# Fitting a minibinder to an acidic, partly hydrophobic surface

How can a small protein cover hydrophobic side chains that lie among carboxylates, which are costly to strip of water? This is the problem posed by a site on gluconate 2-dehydrogenase subunit 3 from Glycomyces.

Target sequence: MRTLRLAGAASVALLALGACGSQQGAALFVGDERVPETTIDGYVATIADFRADQGEDLGIHDYSGDREQVVVYVLYSELGEALDLTPVSSAGADGLEAIAVQAEDYFQQLVERSEPRPLTESETAAAAEAAATDANVAAYTQADFELLAGFTDDLAGYIEEYDISVNPRYGDFDLSPLPSVFPVEVPQR

Starting 64-residue binder: MSSREELFQRLFNRLEELREGNPEAAEVLEEAEEALEEGDFRRAFRIVFNYIFFSPYYYYFRRR

Predicted complex (target, then binder):
């Protein structure tokens, strides 16, 4: 399914800010923060090493999911900083592990500050379809969907407020019609 | 009782119903219980919340 998902903000500012390869070298912008491609690519490489250490057969692994997760972790980490959310101690954690803990804590704070709301008719149909094909979603209650719907409304607002953009090489925002923890879809390679 | 504590209790109870038949849920609950014994509600809540809503990648990385 093909969808156009940049939230309409502000790739223009990216062009205006270009240093020589810097525009081509950024993966994500959150407010004034620029996240380099090398940061995202480095974390994905760290995940690949971790999977190999656990004995996974990397020859069949689809790294697009790892890329999506890293982008989402960095997004929530940067958004939480921009919102001055309550920091979590990460003493003793390594780089990717530290941002994962931070991103998970910030994500939880973002969900907690949101107002659960009823699903629209379109969202209800999408939730039912997702539940029929995804066992994890099938386990969600109505209250879970309502909680995530409220969070998704807030996230859409933050994307506009902070001019959040993702380099298309690293994904596109997709907040509709189903509330999602992973608001970025990564192109298959 | 706060809405935050109500959410935690609901999610914790969901995993508790799975504990006997699901070793992964049992392990998550044991970690959350350890955090609660240490007085670290924030960590206990993070563990349970993210297992339910963020689980696949968090779970792999955390098991390291």
């Amino acid at each position: 399914m093909r969808t156009l998902r940049l939230a309409g903000a502000a790739s223009v500012a990216l062009l205006a800010l270009g240093a020589c390869g810097s525009q081509q070298g950024a993966a994500l912008f959150v407010g004034d923060e620029r996240v380099p491609e090398t940061t995202i690519d480095g974390y994905v490489a760290t995940i690949a090493d971790f999977r190999a250490d656990q004995g996974e057969d990397l020859g069949i692994h689809d790294y697009s999911g790892d890329r999506e997760q890293v982008v989402v972790y960095v997004l929530y980490s940067e958004l939480g900083e921009a919102l001055d959310l309550t920091p979590v101690s990460s003493a003793g954690a390594d780089g990717l592990e530290a941002i994962a803990v931070q991103a998970e804590d910030y994500f939880q704070q973002l969900v907690e500050r949101s107002e659960p709301r009823p699903l629209t008719e379109s969202e209800t149909a999408a939730a039912a379809e997702a539940a029929a094909t995804d066992a994890n979603v099938a386990a969600y209650t109505q209250a879970d969907f309502e909680l995530l719907a409220g969070f998704t409304d807030d996230l859409a607002g933050y994307i506009e407020e902070y001019d959040i953009s993702v380099n298309p090489r690293y994904g596109d925002f997709d907040l509709s019609p189903l509330p999602s923890v992973f608001p970025v879809e990564v192109p298959q390679r | 009782m706060s809405s935050r504590e109500e959410l935690f209790q609901r999610l914790f109870n969901r995993l508790e119903e799975l504990r006997e038949g699901n070793p992964e849920a049992a392990e998550v609950l044991e970690e959350a219980e350890e955090a609660l014994e240490e007085g670290d509600f924030r960590r206990a809540f993070r563990i349970v919340f993210n297992y339910i809503f963020f689980s696949p990648y968090y779970y792999y990385f955390r098991r390291r």

The binder meets the site with helix 1, helix 3 and a C-terminal loop. Every structure here is modelled, and every effect reflects a computed assessment of the interface rather than a measurement. Each variant is compared with its parent, the best design so far.

## Helix 1 and the aromatic stretch

In the model, does L7R tighten or loosen the complex?

Prediction: It tightens it greatly, and the variant becomes the parent. In helix 1, Leu7 rests against target Leu147, whereas Arg7 forms a salt bridge with target Glu112. The pose shifts, and binder Arg4 stops packing against that glutamate. A cation plausibly suits this acidic neighborhood better.

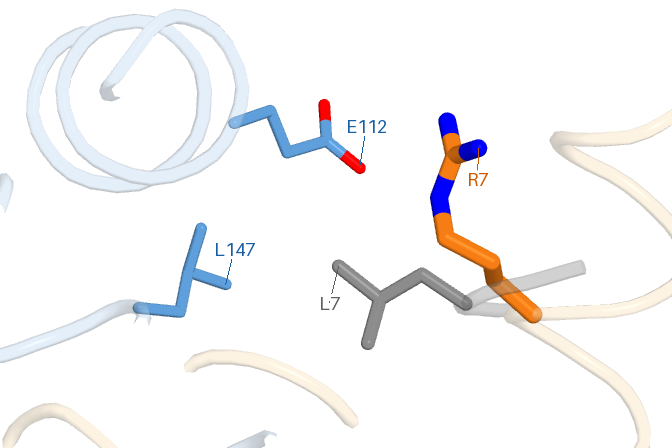
L7R, with the old side chain gray, the new one orange, and target Glu112 and Leu147 blue. Dashes in these pictures mark polar contacts in a single prediction; the description keeps to bonds found in a majority of the models.

Does Y57F/Y58W improve binding?

Prediction: No, binding is far worse. In the parent's loop, Tyr57 has no steady partner, while Tyr58 lies against target Glu68 and Phe182. The variant cannot be placed reliably. Tryptophan's bulk or the missing hydroxyls could be responsible.

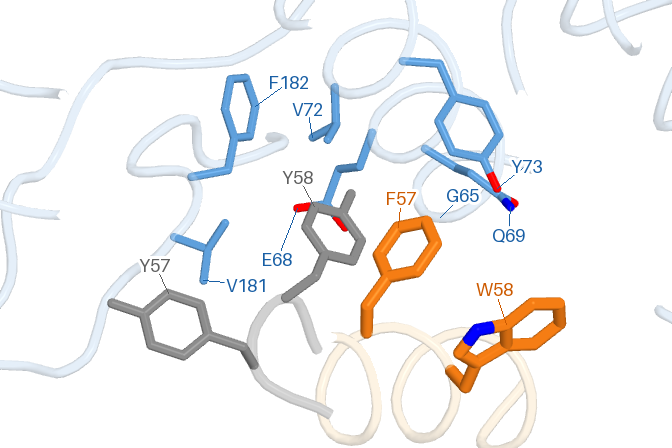
Y57F/Y58W overlaid on the earlier pose, with target Glu68, Gln69 and Phe182.

Which binds more strongly, I52F/S55P or its parent?

Prediction: The variant appears stronger, and both mutations carry forward. In helix 3, Phe52 keeps isoleucine's backbone hydrogen bond to target Tyr140 and adds packing against target Asn136 and Ala139. Pro55 replaces an unengaged loop serine and grazes target Gln69 and Ser180. As the pose shifts, binder Arg10 reaches target Ala139 and Thr141, while binder Arg14 loses its bridge to target Asp144. Broader packing and a stiffer loop may both help.

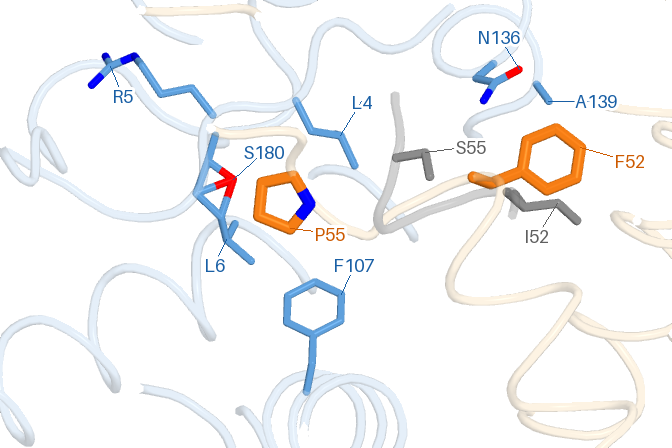
I52F/S55P with target Phe107, Asn136, Ala139 and Ser180.

Is F49N a stronger binder, a weaker binder or unchanged?

Prediction: Much weaker. Phe49, in helix 3, covers target Phe107, Gln108 and Val111; with asparagine, no dependable pose emerges. A small polar amide probably cannot replace the ring on this largely nonpolar patch.

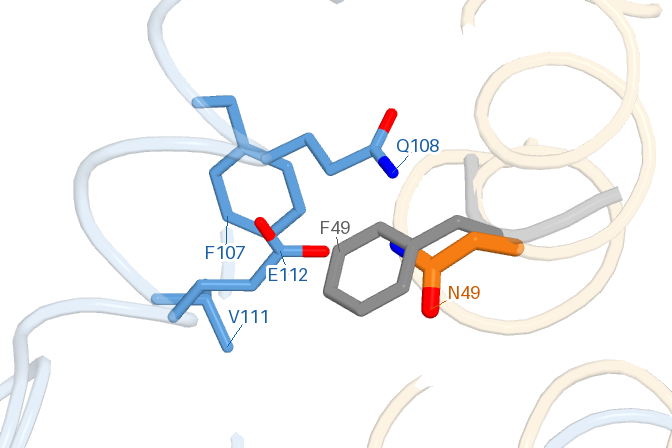
F49N with target Phe107, Gln108 and Val111.

## The loop and the charges of helix 1

Does the binder hold the target better with Y59P?

Prediction: No, about the same, so the parent stays. Loop residue Tyr59 makes no lasting contact, and proline only brushes target Gln69. Binder Tyr60 and Phe61 pick up target Arg51 and Ile47, respectively, without evident benefit.

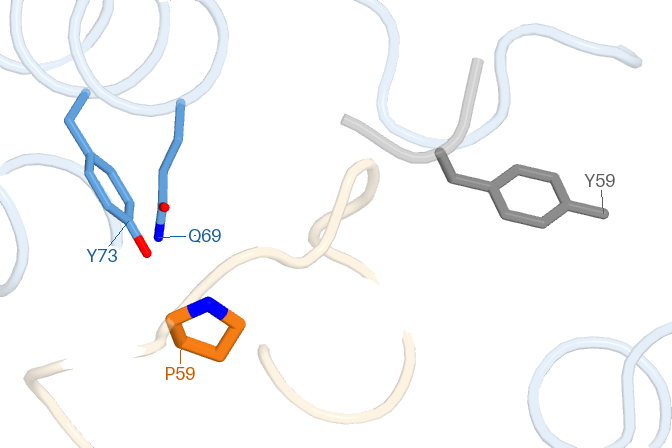
Y59P with target Gln69 and Tyr73, the old binder overlaid on the new pose.

Does R7D/Y57R tighten or loosen the modelled complex?

Prediction: It loosens it greatly. The parent's Arg7 bridges to target Glu112 and Asp144, and its Tyr57 lies against target Glu68 and Gln69. The variant docks differently, with Asp7 close to the like-charged target Glu97 and Arg57 unengaged. Charge reversal is a likely cause, though it is not tested alone.

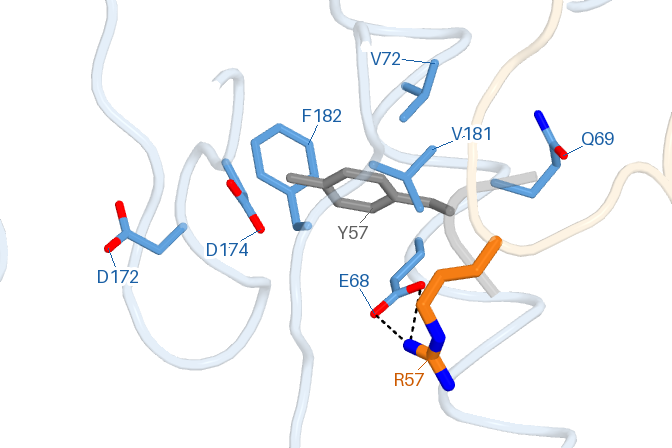
Y57R with target Glu68, Gln69 and Asp174.

Rank E16L/Y57Q/Y59R against the parent: which binds more strongly?

Prediction: The variant, which becomes the parent. Position 16 in helix 1 has no steady target contact before or after. Gln57 trades tyrosine's packing for glancing contact with target Asp174 and Pro179, and Arg59 skims target Gln69, Tyr73 and Asn136. These light contacts explain little, but binder Tyr58 now settles against target Glu68, Val72 and Phe173, so the benefit may be indirect.

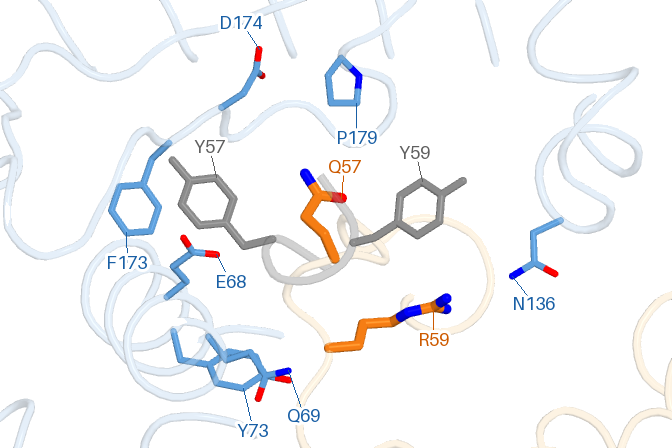
Y57Q/Y59R with target Gln69, Tyr73, Asn136, Asp174 and Pro179.

Where does R4E/R10E belong: stronger, weaker or no change?

Prediction: No change, and the parent stays. Binder Arg4 and Arg10 pair with target Glu112 and Asp144, respectively, while neither new glutamate engages. Binder Arg14 takes over the bridge to Asp144, and binder Phe45 meets Glu112, which may compensate.

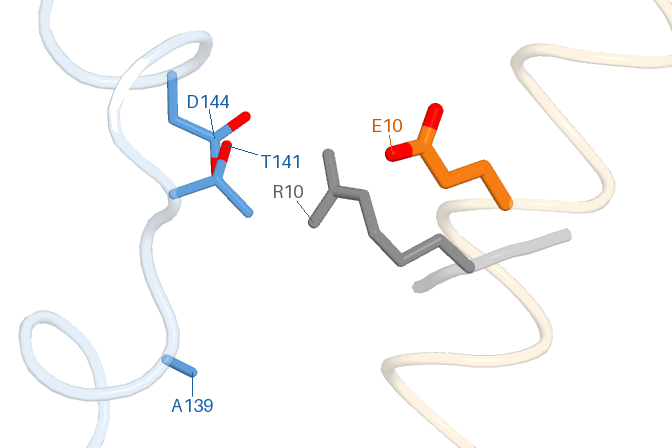
R10E with target Ala139, Thr141 and Asp144.

## Along helix 3

Is the target bound better with R46D/F49M/N50R?

Prediction: No, far worse. In the parent, Arg46 pairs with target Asp105, Phe49 covers its patch, and Asn50 hydrogen-bonds to the backbone of target Glu104. The variant has no credible placement. Repulsion at Asp46 and loss of the ring are both plausible, but the mutations cannot be judged separately.

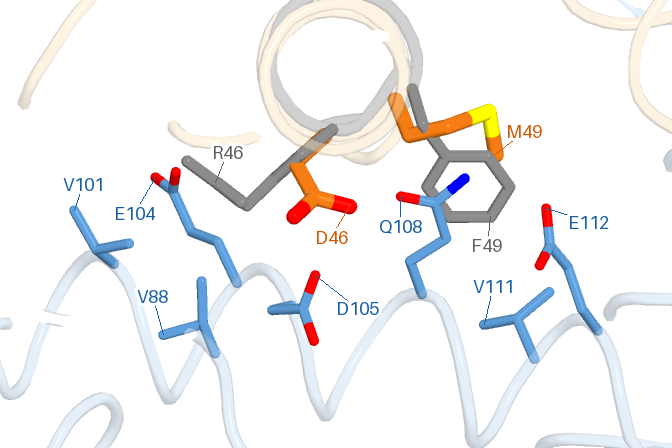
R46D/F49M overlaid on the earlier pose, with target Asp105, Gln108 and Val111.

In the model, does Y51H make the complex tighter or looser?

Prediction: Much looser. Binder Tyr51 leans on target Asn136 and hydrogen-bonds to it through both backbone and side chain. With histidine, the pose is uncertain. The shorter side chain presumably cannot reproduce that fit.

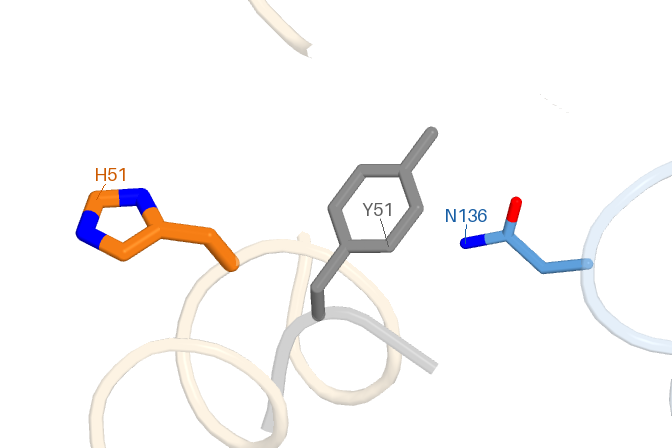
Y51H overlaid on the earlier pose, with target Asn136.

Which holds the target more strongly, E20K/R42Q/P55Y or the parent?

Prediction: The parent. Its Arg42 bonds to the backbone of target Thr86 and Pro87 and pairs with Asp105, while its Pro55 now nestles against target Phe107, Ser176 and Pro177. The variant sits differently, with Gln42 at target Gln54 and Tyr55 at target Glu68 and Gln69. Binder position 20 is unengaged in both. Losing either set of contacts could explain the decline.

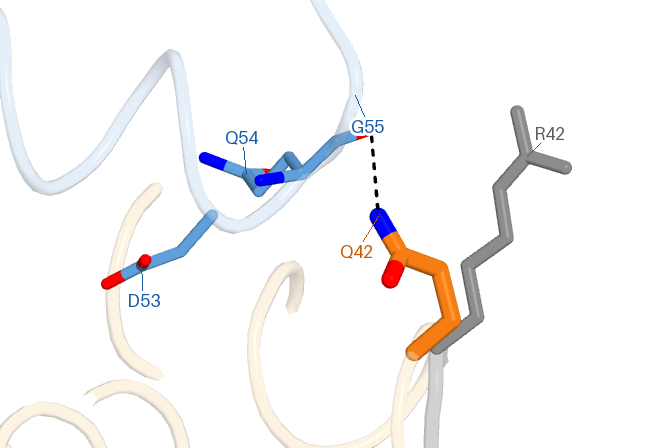
R42Q with target Asp53, Gln54 and Gly55, the old binder overlaid on the new pose.

## Around the junction of helix 3 and the loop

Does R14S/F54I/R59M make a better binder?

Prediction: No, a far worse one. Binder Phe54 sits among target Val72, Tyr73, Tyr76, Glu104 and Phe107, whereas binder Arg14 meets only target Ala139 and Arg59 makes marginal contacts. No reliable complex emerges. Branched isoleucine may fit the aromatic pocket poorly, although two positive charges also disappear.

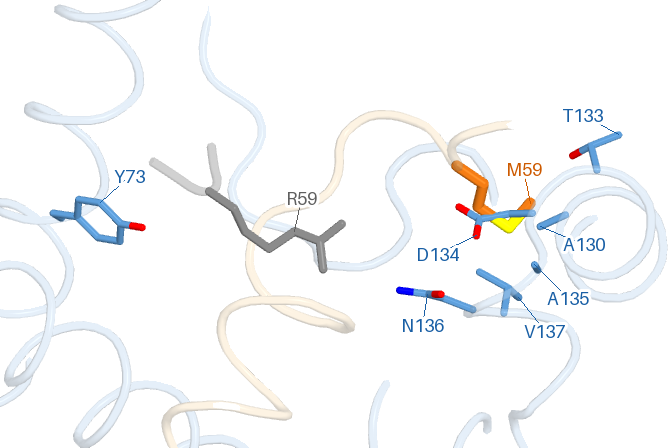
R59M overlaid on the earlier pose, with target Tyr73, Ala135 and Asn136.

Does F54N count as stronger, weaker or unchanged?

Prediction: Much weaker. The ring's packing is gone, and in a different pose Asn54 makes only a backbone hydrogen bond to target Tyr73. This single mutation suggests that the pocket needs a large nonpolar occupant.

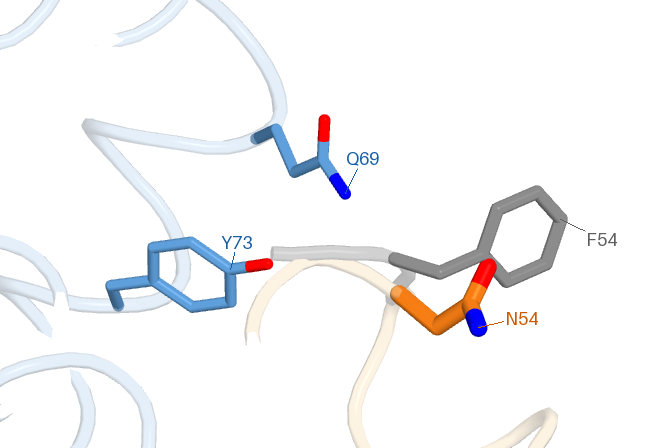
F54N with target Gln69 and Tyr73, the old binder overlaid on the new pose.

Does the design bind better with R42E/P55R/F61D?

Prediction: No, worse. Glu42 loses arginine's hydrogen bonds and salt bridge. Arg55 lies along target Pro177 and Pro179, giving up Phe107. Asp61 only grazes target Phe50, whereas Phe61 rests on target Leu96. Binder Arg7 and Arg46 also lose salt bridges. Adding carboxylates near an acidic surface probably contributes.

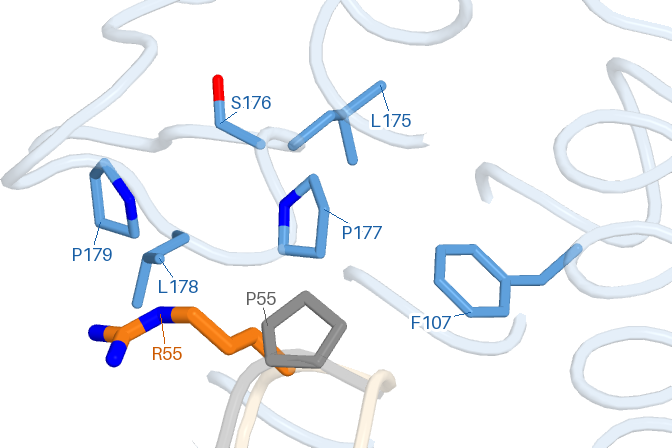
P55R with target Phe107, Ser176, Pro177 and Pro179.

Does F49N/Y58H tighten or loosen the computed complex?

Prediction: It loosens it greatly. Asn49 scarcely reaches target Gln108. His58 keeps target Val72 and adds a backbone hydrogen bond to target Tyr73, but loses tyrosine's contacts with target Glu68, Phe173 and Asp174. F49N alone is very damaging in an earlier parent, so histidine's own effect is unclear.

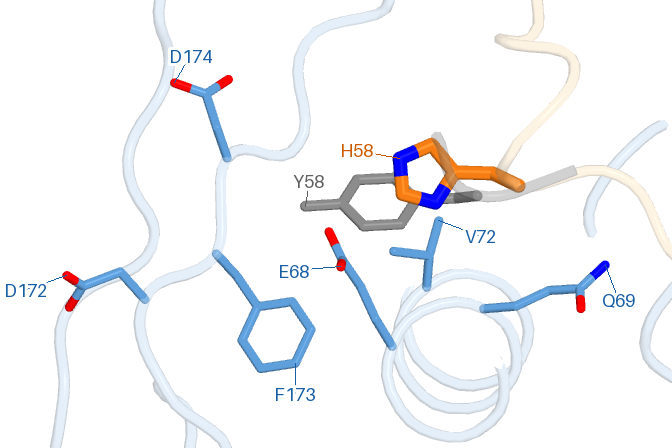
Y58H with target Glu68, Val72, Phe173 and Asp174.

Does binding improve with F53H?

Prediction: No, it worsens. At the end of helix 3, Phe53 touches target Phe107, Tyr140, Asp144 and Leu148. Histidine keeps the aromatic partners and hydrogen-bonds to Tyr140, but loses the others. The new bond apparently does not repay the lost packing.

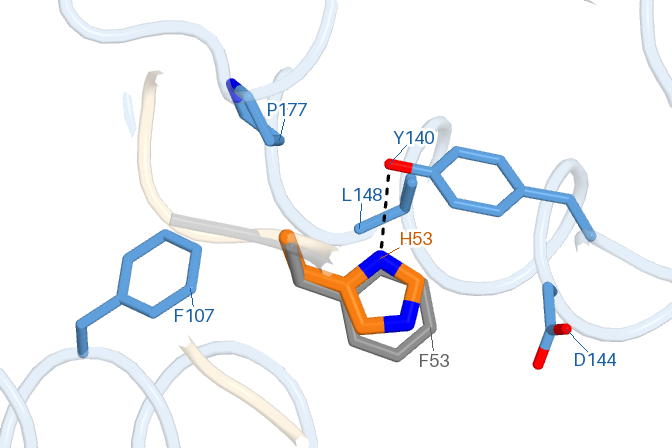
F53H with target Phe107, Tyr140, Asp144 and Leu148.

## The whole interface

The best design carries L7R/E16L/I52F/S55P/Y57Q/Y59R. Its interface is confidently modelled, and it is predicted to bind far better than the start.

Final sequence: MSSREERFQRLFNRLLELREGNPEAAEVLEEAEEALEEGDFRRAFRIVFNYFFFPPQYRYFRRR

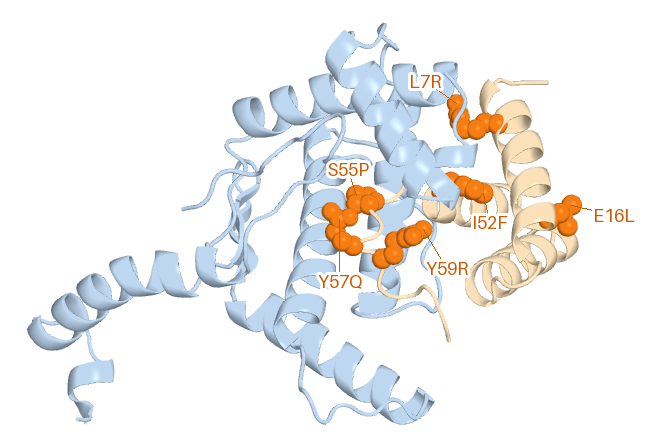
The final complex, with the target pale blue, the binder pale orange and side chains that differ from the start as orange spheres.

The predictions favor an aromatic core flanked by positive charge. Single mutations support binder Phe49, Phe53 and Phe54 around target Phe107, binder Tyr51 against target Asn136, and binder Arg7 near target Glu112. Combined mutations give less direct support to the binder's Arg42 and Arg46 beside target Asp105, to its rings at 52, 58 and 61, and to its compact Pro55. Binder positions 4, 10 and 59 appear more tolerant.

The models argue against smaller, more polar residues in the aromatic core, even when these add a hydrogen bond. Acidic residues at binder positions 7, 42 and 46 also look best avoided, though each appears only alongside other mutations.